The starting design is a 92-residue minibinder that lays two helices against its target, a phospholipid transport system transporter-binding protein from Pseudidiomarina.

Target sequence: MSECKWQRHENEIKLQGELSRVTVPALWQQRQQWLQGTDTVTLNFAGVEKVDSAGVAMLIAAQRELLDAHRALKITHATAQLRAMVQVSGVESILELNDSMRK

Starting binder: SPARLAMLTKAFNATFEAADKHIRAAIKGDKKKQVEVATNLIKTLRGIDGLSDELKSLVDKLDEQKEKDPLKALQTLLKLIQVLIAEMDAAN

The predicted pose of the binder on its target:
Amino acid sequence: MSECKWQRHENEIKLQGELSRVTVPALWQQRQQWLQGTDTVTLNFAGVEKVDSAGVAMLIAAQRELLDAHRALKITHATAQLRAMVQVSGVESILELNDSMRK
Amino acid sequence: SPARLAMLTKAFNATFEAADKHIRAAIKGDKKKQVEVATNLIKTLRGIDGLSDELKSLVDKLDEQKEKDPLKALQTLLKLIQVLIAEMDAAN
């Protein structure tokens, strides 16, 4: 069963499961709940087992929505696949990956 | 609208698969595959009746970019997914 569950504590949202074409539409519909507030939103990917291009597209959409509200999106515990997808798509300047990565 | 949602879901699935293949090809440095994937998607999306003007404009943009600038083509593919998700959300 493909799911993406989320748990919010203050401004950190811990994602669990799959962030993919199967789960993104429903998660996006719930965005008012996980993007609420006035501060930076941190998405923690430690529990995420699968990410695909729909997931990257949703992250970019979330970043744009937050920027329009003068807020920021941060991503922690990004998987190697997510990092590679972000890098080759040239969206590193939009999606801030906060793990201790070096050039 | 169930019919509109079904059409958007078809476009979404096609665009998603193309974006994933395009990204994987980019990681391998396979520009020929990137162009092939984009070309096949453009044909598929142009065959779907009822796409919004915004989606049609992005398909045209992808067609312009696919050989000249694979990085911009990939960004357009991701933008197509974003717009499709938003339109599916609105149609639900």
């Amino acid at each position: 069963m493909s799911e993406c569950k989320w748990q919010r504590h203050e401004n950190e949202i811990k994602l669990q499961g799959e962030l993919s074409r199967v789960t993104v539409p429903a998660l996006w519909q719930q965005r008012q709940q996980w993007l609420q507030g006035t501060d930076t939103v941190t998405l923690n990917f430690a529990g995420v087992e699968k990410v695909d291009s729909a997931g990257v597209a949703m992250l970019i959409a979330a970043q744009r929505e937050l920027l329009d509200a003068h807020r920021a999106l941060k991503i922690t515990h990004a998987t190697a696949q997510l990092r590679a997808m972000v890098q080759v798509s040239g969206v590193e300047s939009i999606l801030e990956l906060n793990d201790s990565m070096r050039k | 609208s169930p019919a509109r949602l079904a059409m958007l879901t078809k476009a979404f699935n096609a665009t998603f698969e193309a974006a994933d293949k395009h990204i994987r090809a980019a990681i391998k440095g396979d520009k020929k595959k990137q162009v092939e994937v984009a070309t096949n998607l453009i044909k598929t999306l142009r065959g779907i009746d009822g796409l919004s003007d915004e989606l049609k404009s992005l398909v045209d943009k992808l067609d312009e970019q696919k050989e000249k600038d694979p990085l911009k083509a990939l960004q357009t593919l991701l933008k197509l997914i974003q717009v499709l998700i938003a339109e599916m959300d609105a149609a639900n």

Every structure here, and every verdict on whether a swap helps or hurts binding, is computed rather than measured.

On the binder's helix 1, F12 and F16 rest against target R21, while I23, A26 and I27 cover the patch around target M85 and V88. Helix 4 runs from target S89 past A54 and A57 to W28, beside which binder D89 forms a salt bridge with target R31.

Binding after the first trial, F16Y/A19Q, is predicted to be far weaker. Binder F16 lies against target R21 and D52, and A19 just grazes target S53. Both swaps add polar bulk that may not fit, but the variant has no reliable pose and neither can be singled out.

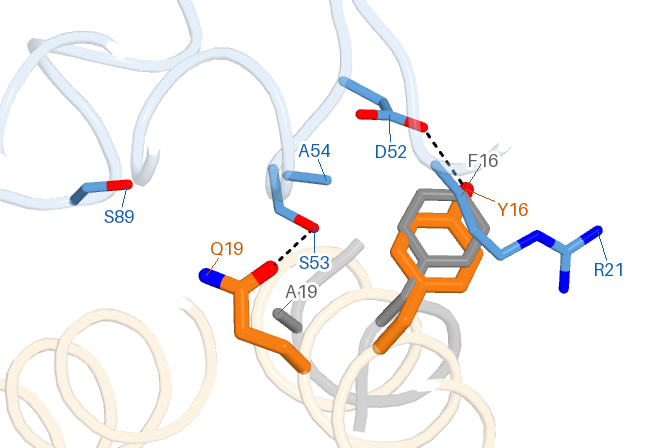
F16Y/A19Q, with old side chains in gray, new ones in orange, and target residues including R21, D52 and S53 in blue. Dashes in these pictures mark polar contacts in a single prediction; a bond that most other predictions lack is treated as absent in the text.

The I27M variant is expected to bind less tightly than the running best. Binder I27 leans on target V88, and the longer methionine reaches target A84 as well. The contacts don't explain the loss, though ordering a more flexible side chain may carry a cost.

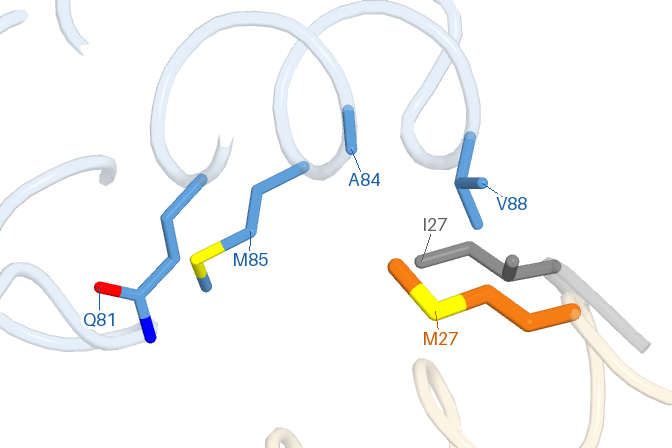
I27M beside target A84, M85 and V88.

Computed against the running best, Q75F is strongly negative for binding. Binder Q75, on helix 4, hydrogen-bonds to the backbone of target S89. No dependable pose emerges for the variant, but phenylalanine's side chain cannot make that bond, which is a plausible cause.

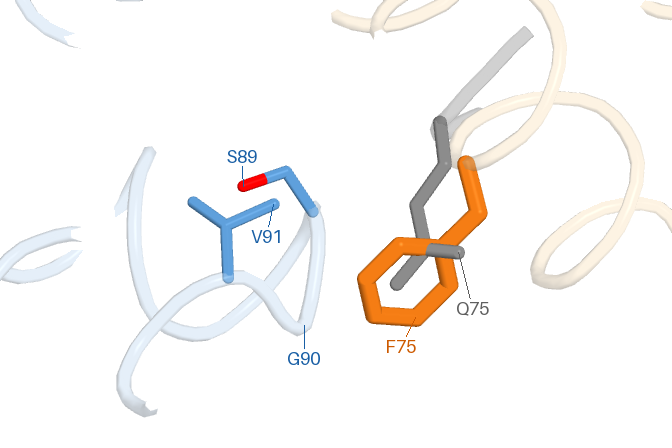
Q75F with target S89, G90 and V91.

With D20S/D89L, the binder is predicted to hold the target far more loosely. Binder D20 only brushes target D52 and S53, whereas D89 sits against target W28 and pairs with R31. Leucine cannot keep that salt bridge, though two swaps and an uncertain pose leave the blame unassigned.

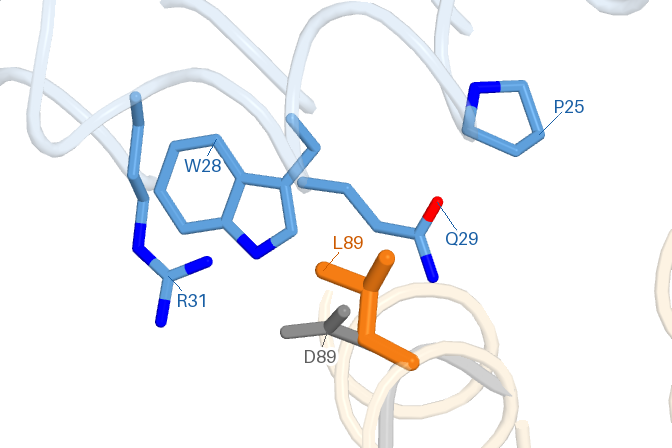
D89L, laid onto the earlier design's pose, near target W28, Q29 and R31.

Introducing I81F is expected to lower binding. Binder I81 nestles against target S53, A54 and A57, small residues on a helix. An aromatic ring may be too large for such close quarters, but there is no trustworthy pose to confirm it.

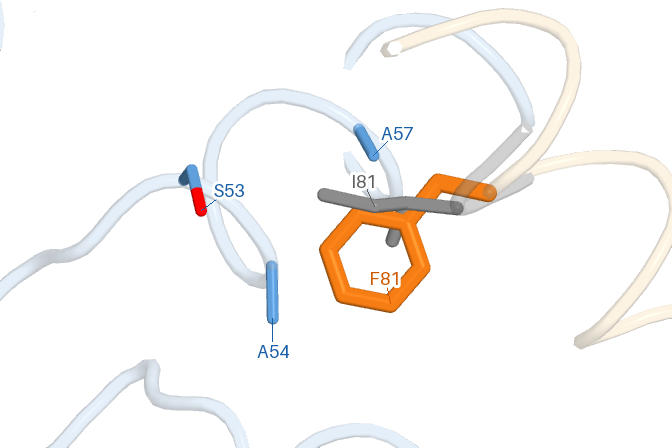
I81F facing target S53, A54 and A57.

Against the running best, A19I loses heavily on predicted affinity. Binder A19 makes only glancing contact with target S53, and the variant cannot be placed with confidence. Both trials that enlarge this alanine fare badly, suggesting that helix 1 has little room here.

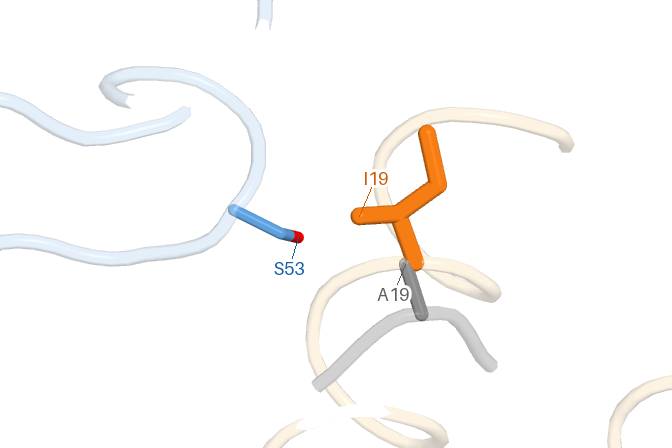
A19I next to target S53.

Modelled binding after D20N/D89A is weaker. Binder N20 gains hydrogen bonds to the backbone and side chain of target S53, and binder L78 settles against that serine too. Meanwhile, A89 gives up the salt bridge to target R31 and most of the contact with W28. Those losses may outweigh the gains, although neither swap is tested alone.

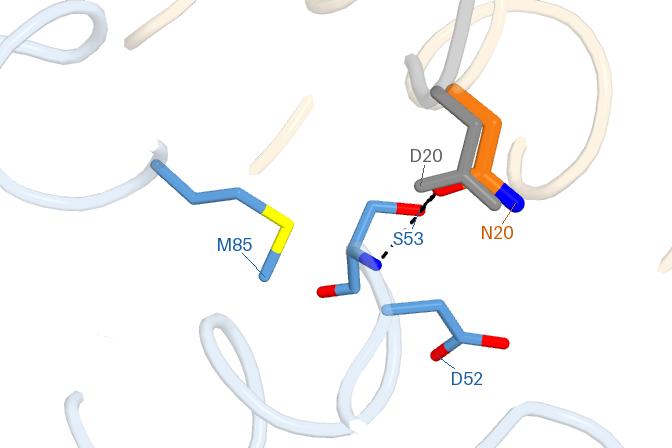
D20N with target D52, S53 and M85.

The L74T variant is predicted to bind about as tightly as the running best. Binder L74 touches target V88 and S89; threonine keeps only S89, while binder L78 picks up target S53. Leucine's longer reach seems dispensable, but the swap is not kept.

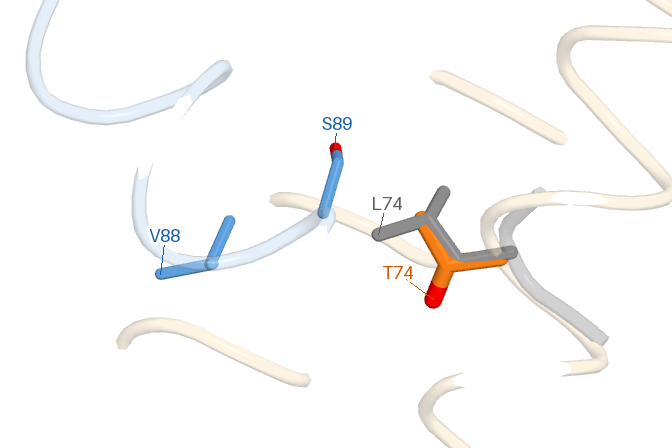
L74T beside target V88 and S89.

For K79A/I85H, the computed outcome is sharply negative. Alanine removes a positive charge near target R64, which in principle eases repulsion. Histidine puts a polar ring where binder I85 meets the hydrophobic V24 and W28 of the target. That makes I85H the likelier suspect, but the swaps are not separated and the pose is unresolved.

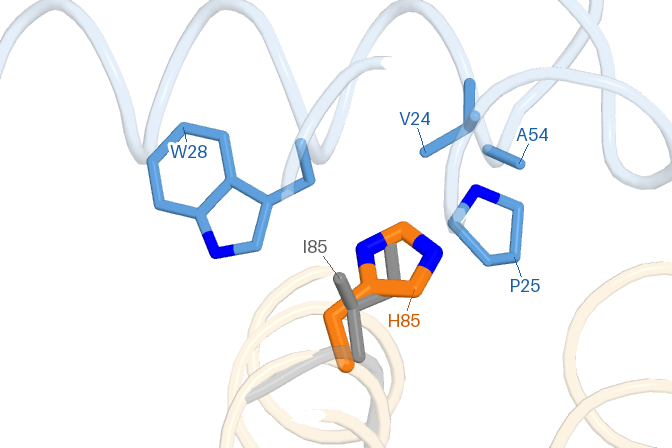
I85H, laid onto the earlier design's pose, among target V24, P25 and W28.

With L74V, modelled binding is much like that of the running best. As with threonine, the shorter side chain lets go of target V88 and stays on S89. This binder position appears to accept both polar and hydrophobic residues, and leucine remains.

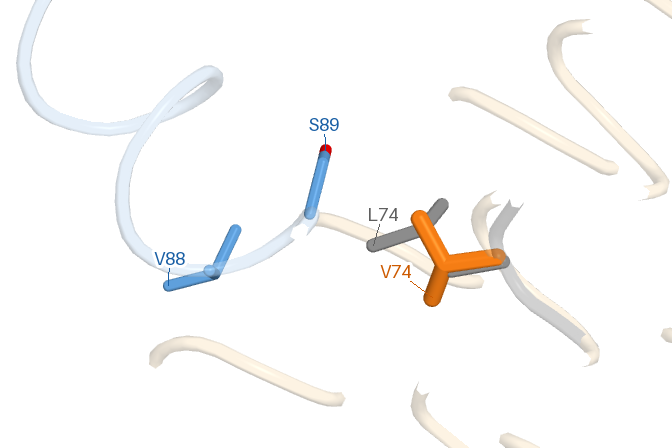
L74V beside target V88 and S89.

Introducing L78R is predicted to lower binding greatly. Binder L78 lightly touches target S53, V56, A57, I60 and S89. The variant yields no reliable pose, but a long, charged side chain probably suits this largely hydrophobic spot poorly. Light contact need not mean freedom to change.

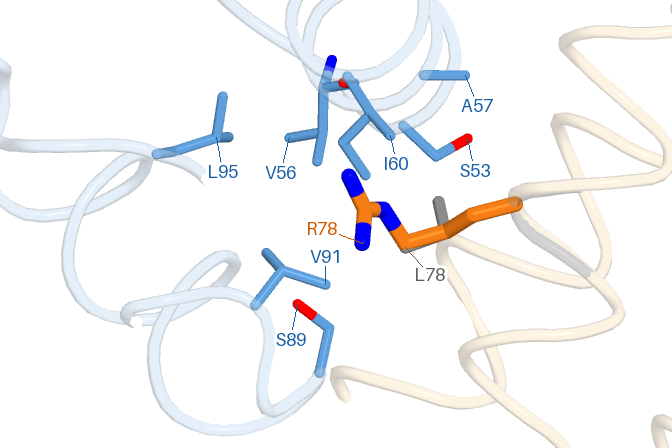
L78R, laid onto the earlier design's pose, with target S53, V56, A57 and I60.

Against the running best, F12Y wins on predicted affinity by a wide margin. Binder F12 lies against target R21 and A54. Tyrosine stays on R21, meets target P25 and adds a hydrogen bond to the R21 backbone. The likely benefit is a hydroxyl that finds a partner while the ring goes on packing. F12Y is carried forward in the new running best.

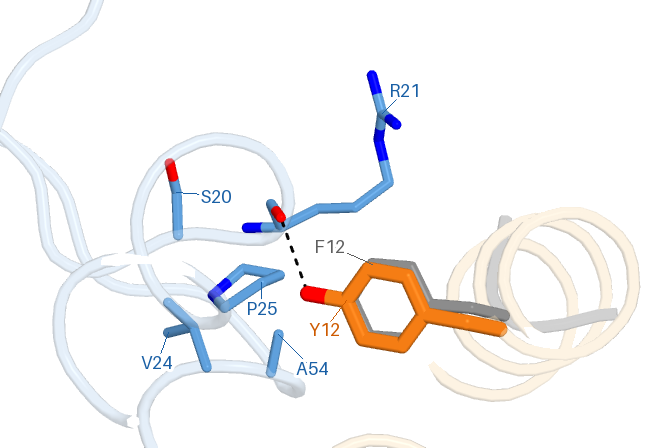
F12Y with target R21, P25 and A54.

Binding after L78Q is computed to be far weaker. In the running best, binder L78 rests on target S53. Glutamine only skims that residue and its neighbours, and binder I23 loses contact with target M85. Together with the arginine result, this suggests that position 78 needs a nonpolar side chain.

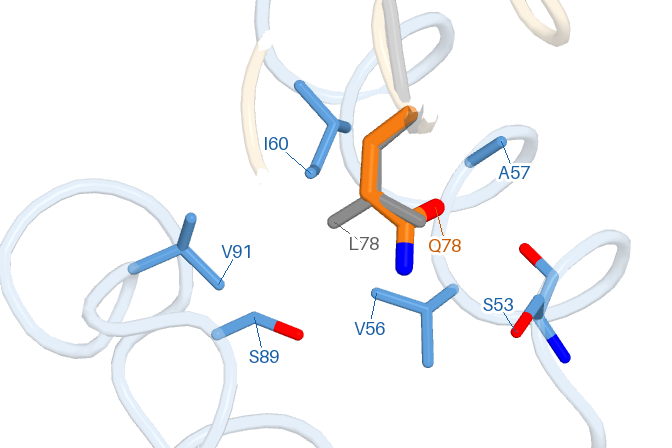
L78Q near target S53, V56, A57 and S89.

The Y12D/D89Q variant is expected to bind far less tightly than the running best. It removes both the binder's ring against target R21 and P25 and the charge that pairs with target R31. Either loss could matter, and no convincing pose is available to tell them apart.

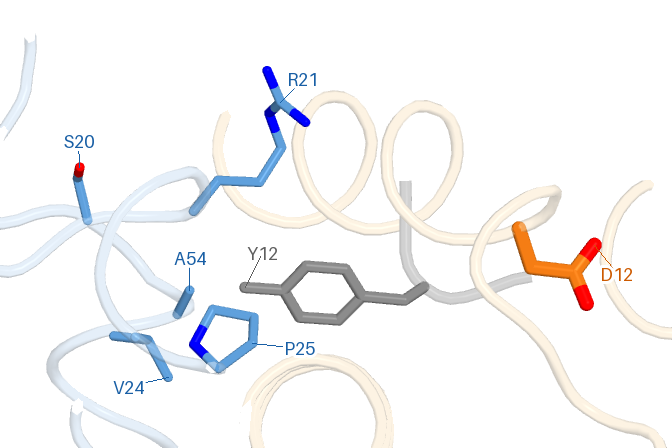
Y12D, laid onto the earlier design's pose, near target R21 and P25.

Computed against the running best, F16W/I27M is positive for binding. Binder W16 keeps phenylalanine's contacts with target R21 and D52 and adds a hydrogen bond to D52, as tryptophan's ring NH allows. Binder M27 extends from target V88 to A84 and M85, and binder I85 gains target M58. I27M alone lost on the starting design, which hints that tryptophan drives the gain, but F16W is never isolated. Both swaps are carried forward.

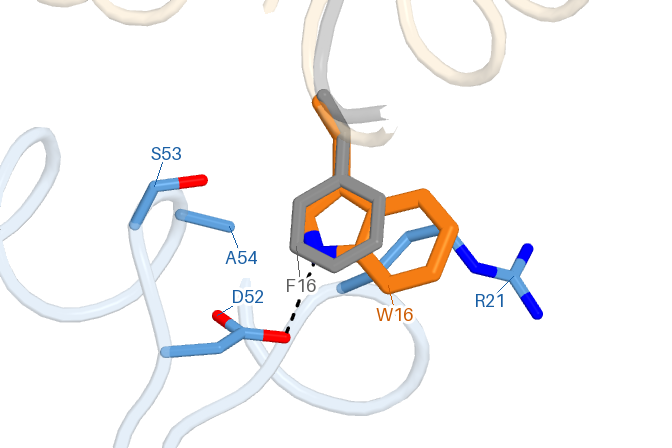
F16W with target R21, D52 and S53.

With L71I, the binder is predicted to hold the target about as well as the running best. Binder L71 leans on target S89, which isoleucine hardly reaches. Binder Q75 gains a hydrogen bond to the backbone of target G90 and contact with V91, perhaps in compensation. The swap is not kept.

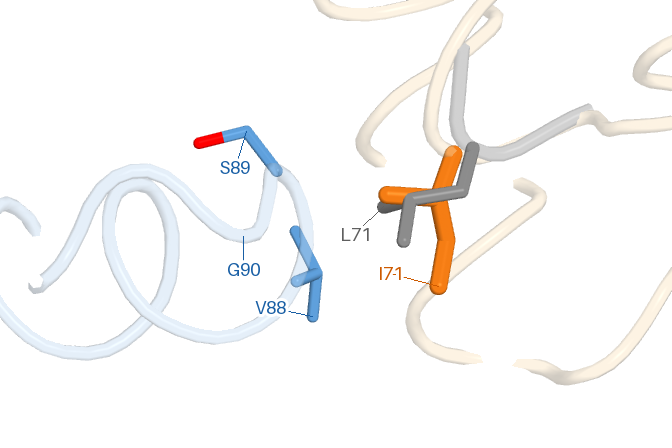
L71I beside target V88, S89 and G90.

The best design overall is F12Y/F16W/I27M. It has a confidently modelled interface and is predicted to bind far better than the start.

Final binder: SPARLAMLTKAYNATWEAADKHIRAAMKGDKKKQVEVATNLIKTLRGIDGLSDELKSLVDKLDEQKEKDPLKALQTLLKLIQVLIAEMDAAN

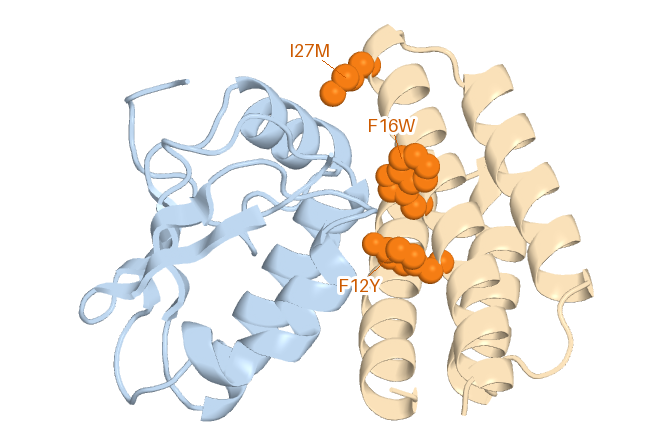
The final complex, with the target in pale blue, the binder in pale orange and the F12Y/F16W/I27M side chains as orange spheres.

So what does this target want from a binder? On helix 1, the predictions favor aromatic rings that also donate hydrogen bonds: Y12 to the backbone of target R21, and W16 to target D52. Hydrophobic I23 and M27 cover the target's M85 and V88, though methionine is favored only in the design that also has Y12 and W16.

On helix 4, they favor aliphatic side chains at binder 78, 81 and probably 85, flanked by Q75 bonding to the target backbone and D89 pairing with target R31. The evidence for 85 and 89 comes only from paired swaps. Binder 71 and 74 tolerate the modest changes tried. The predictions argue against extra bulk at binder 19, phenylalanine at 75 or 81, polar or charged residues at 78 and, more tentatively, giving up the negative charge at 89.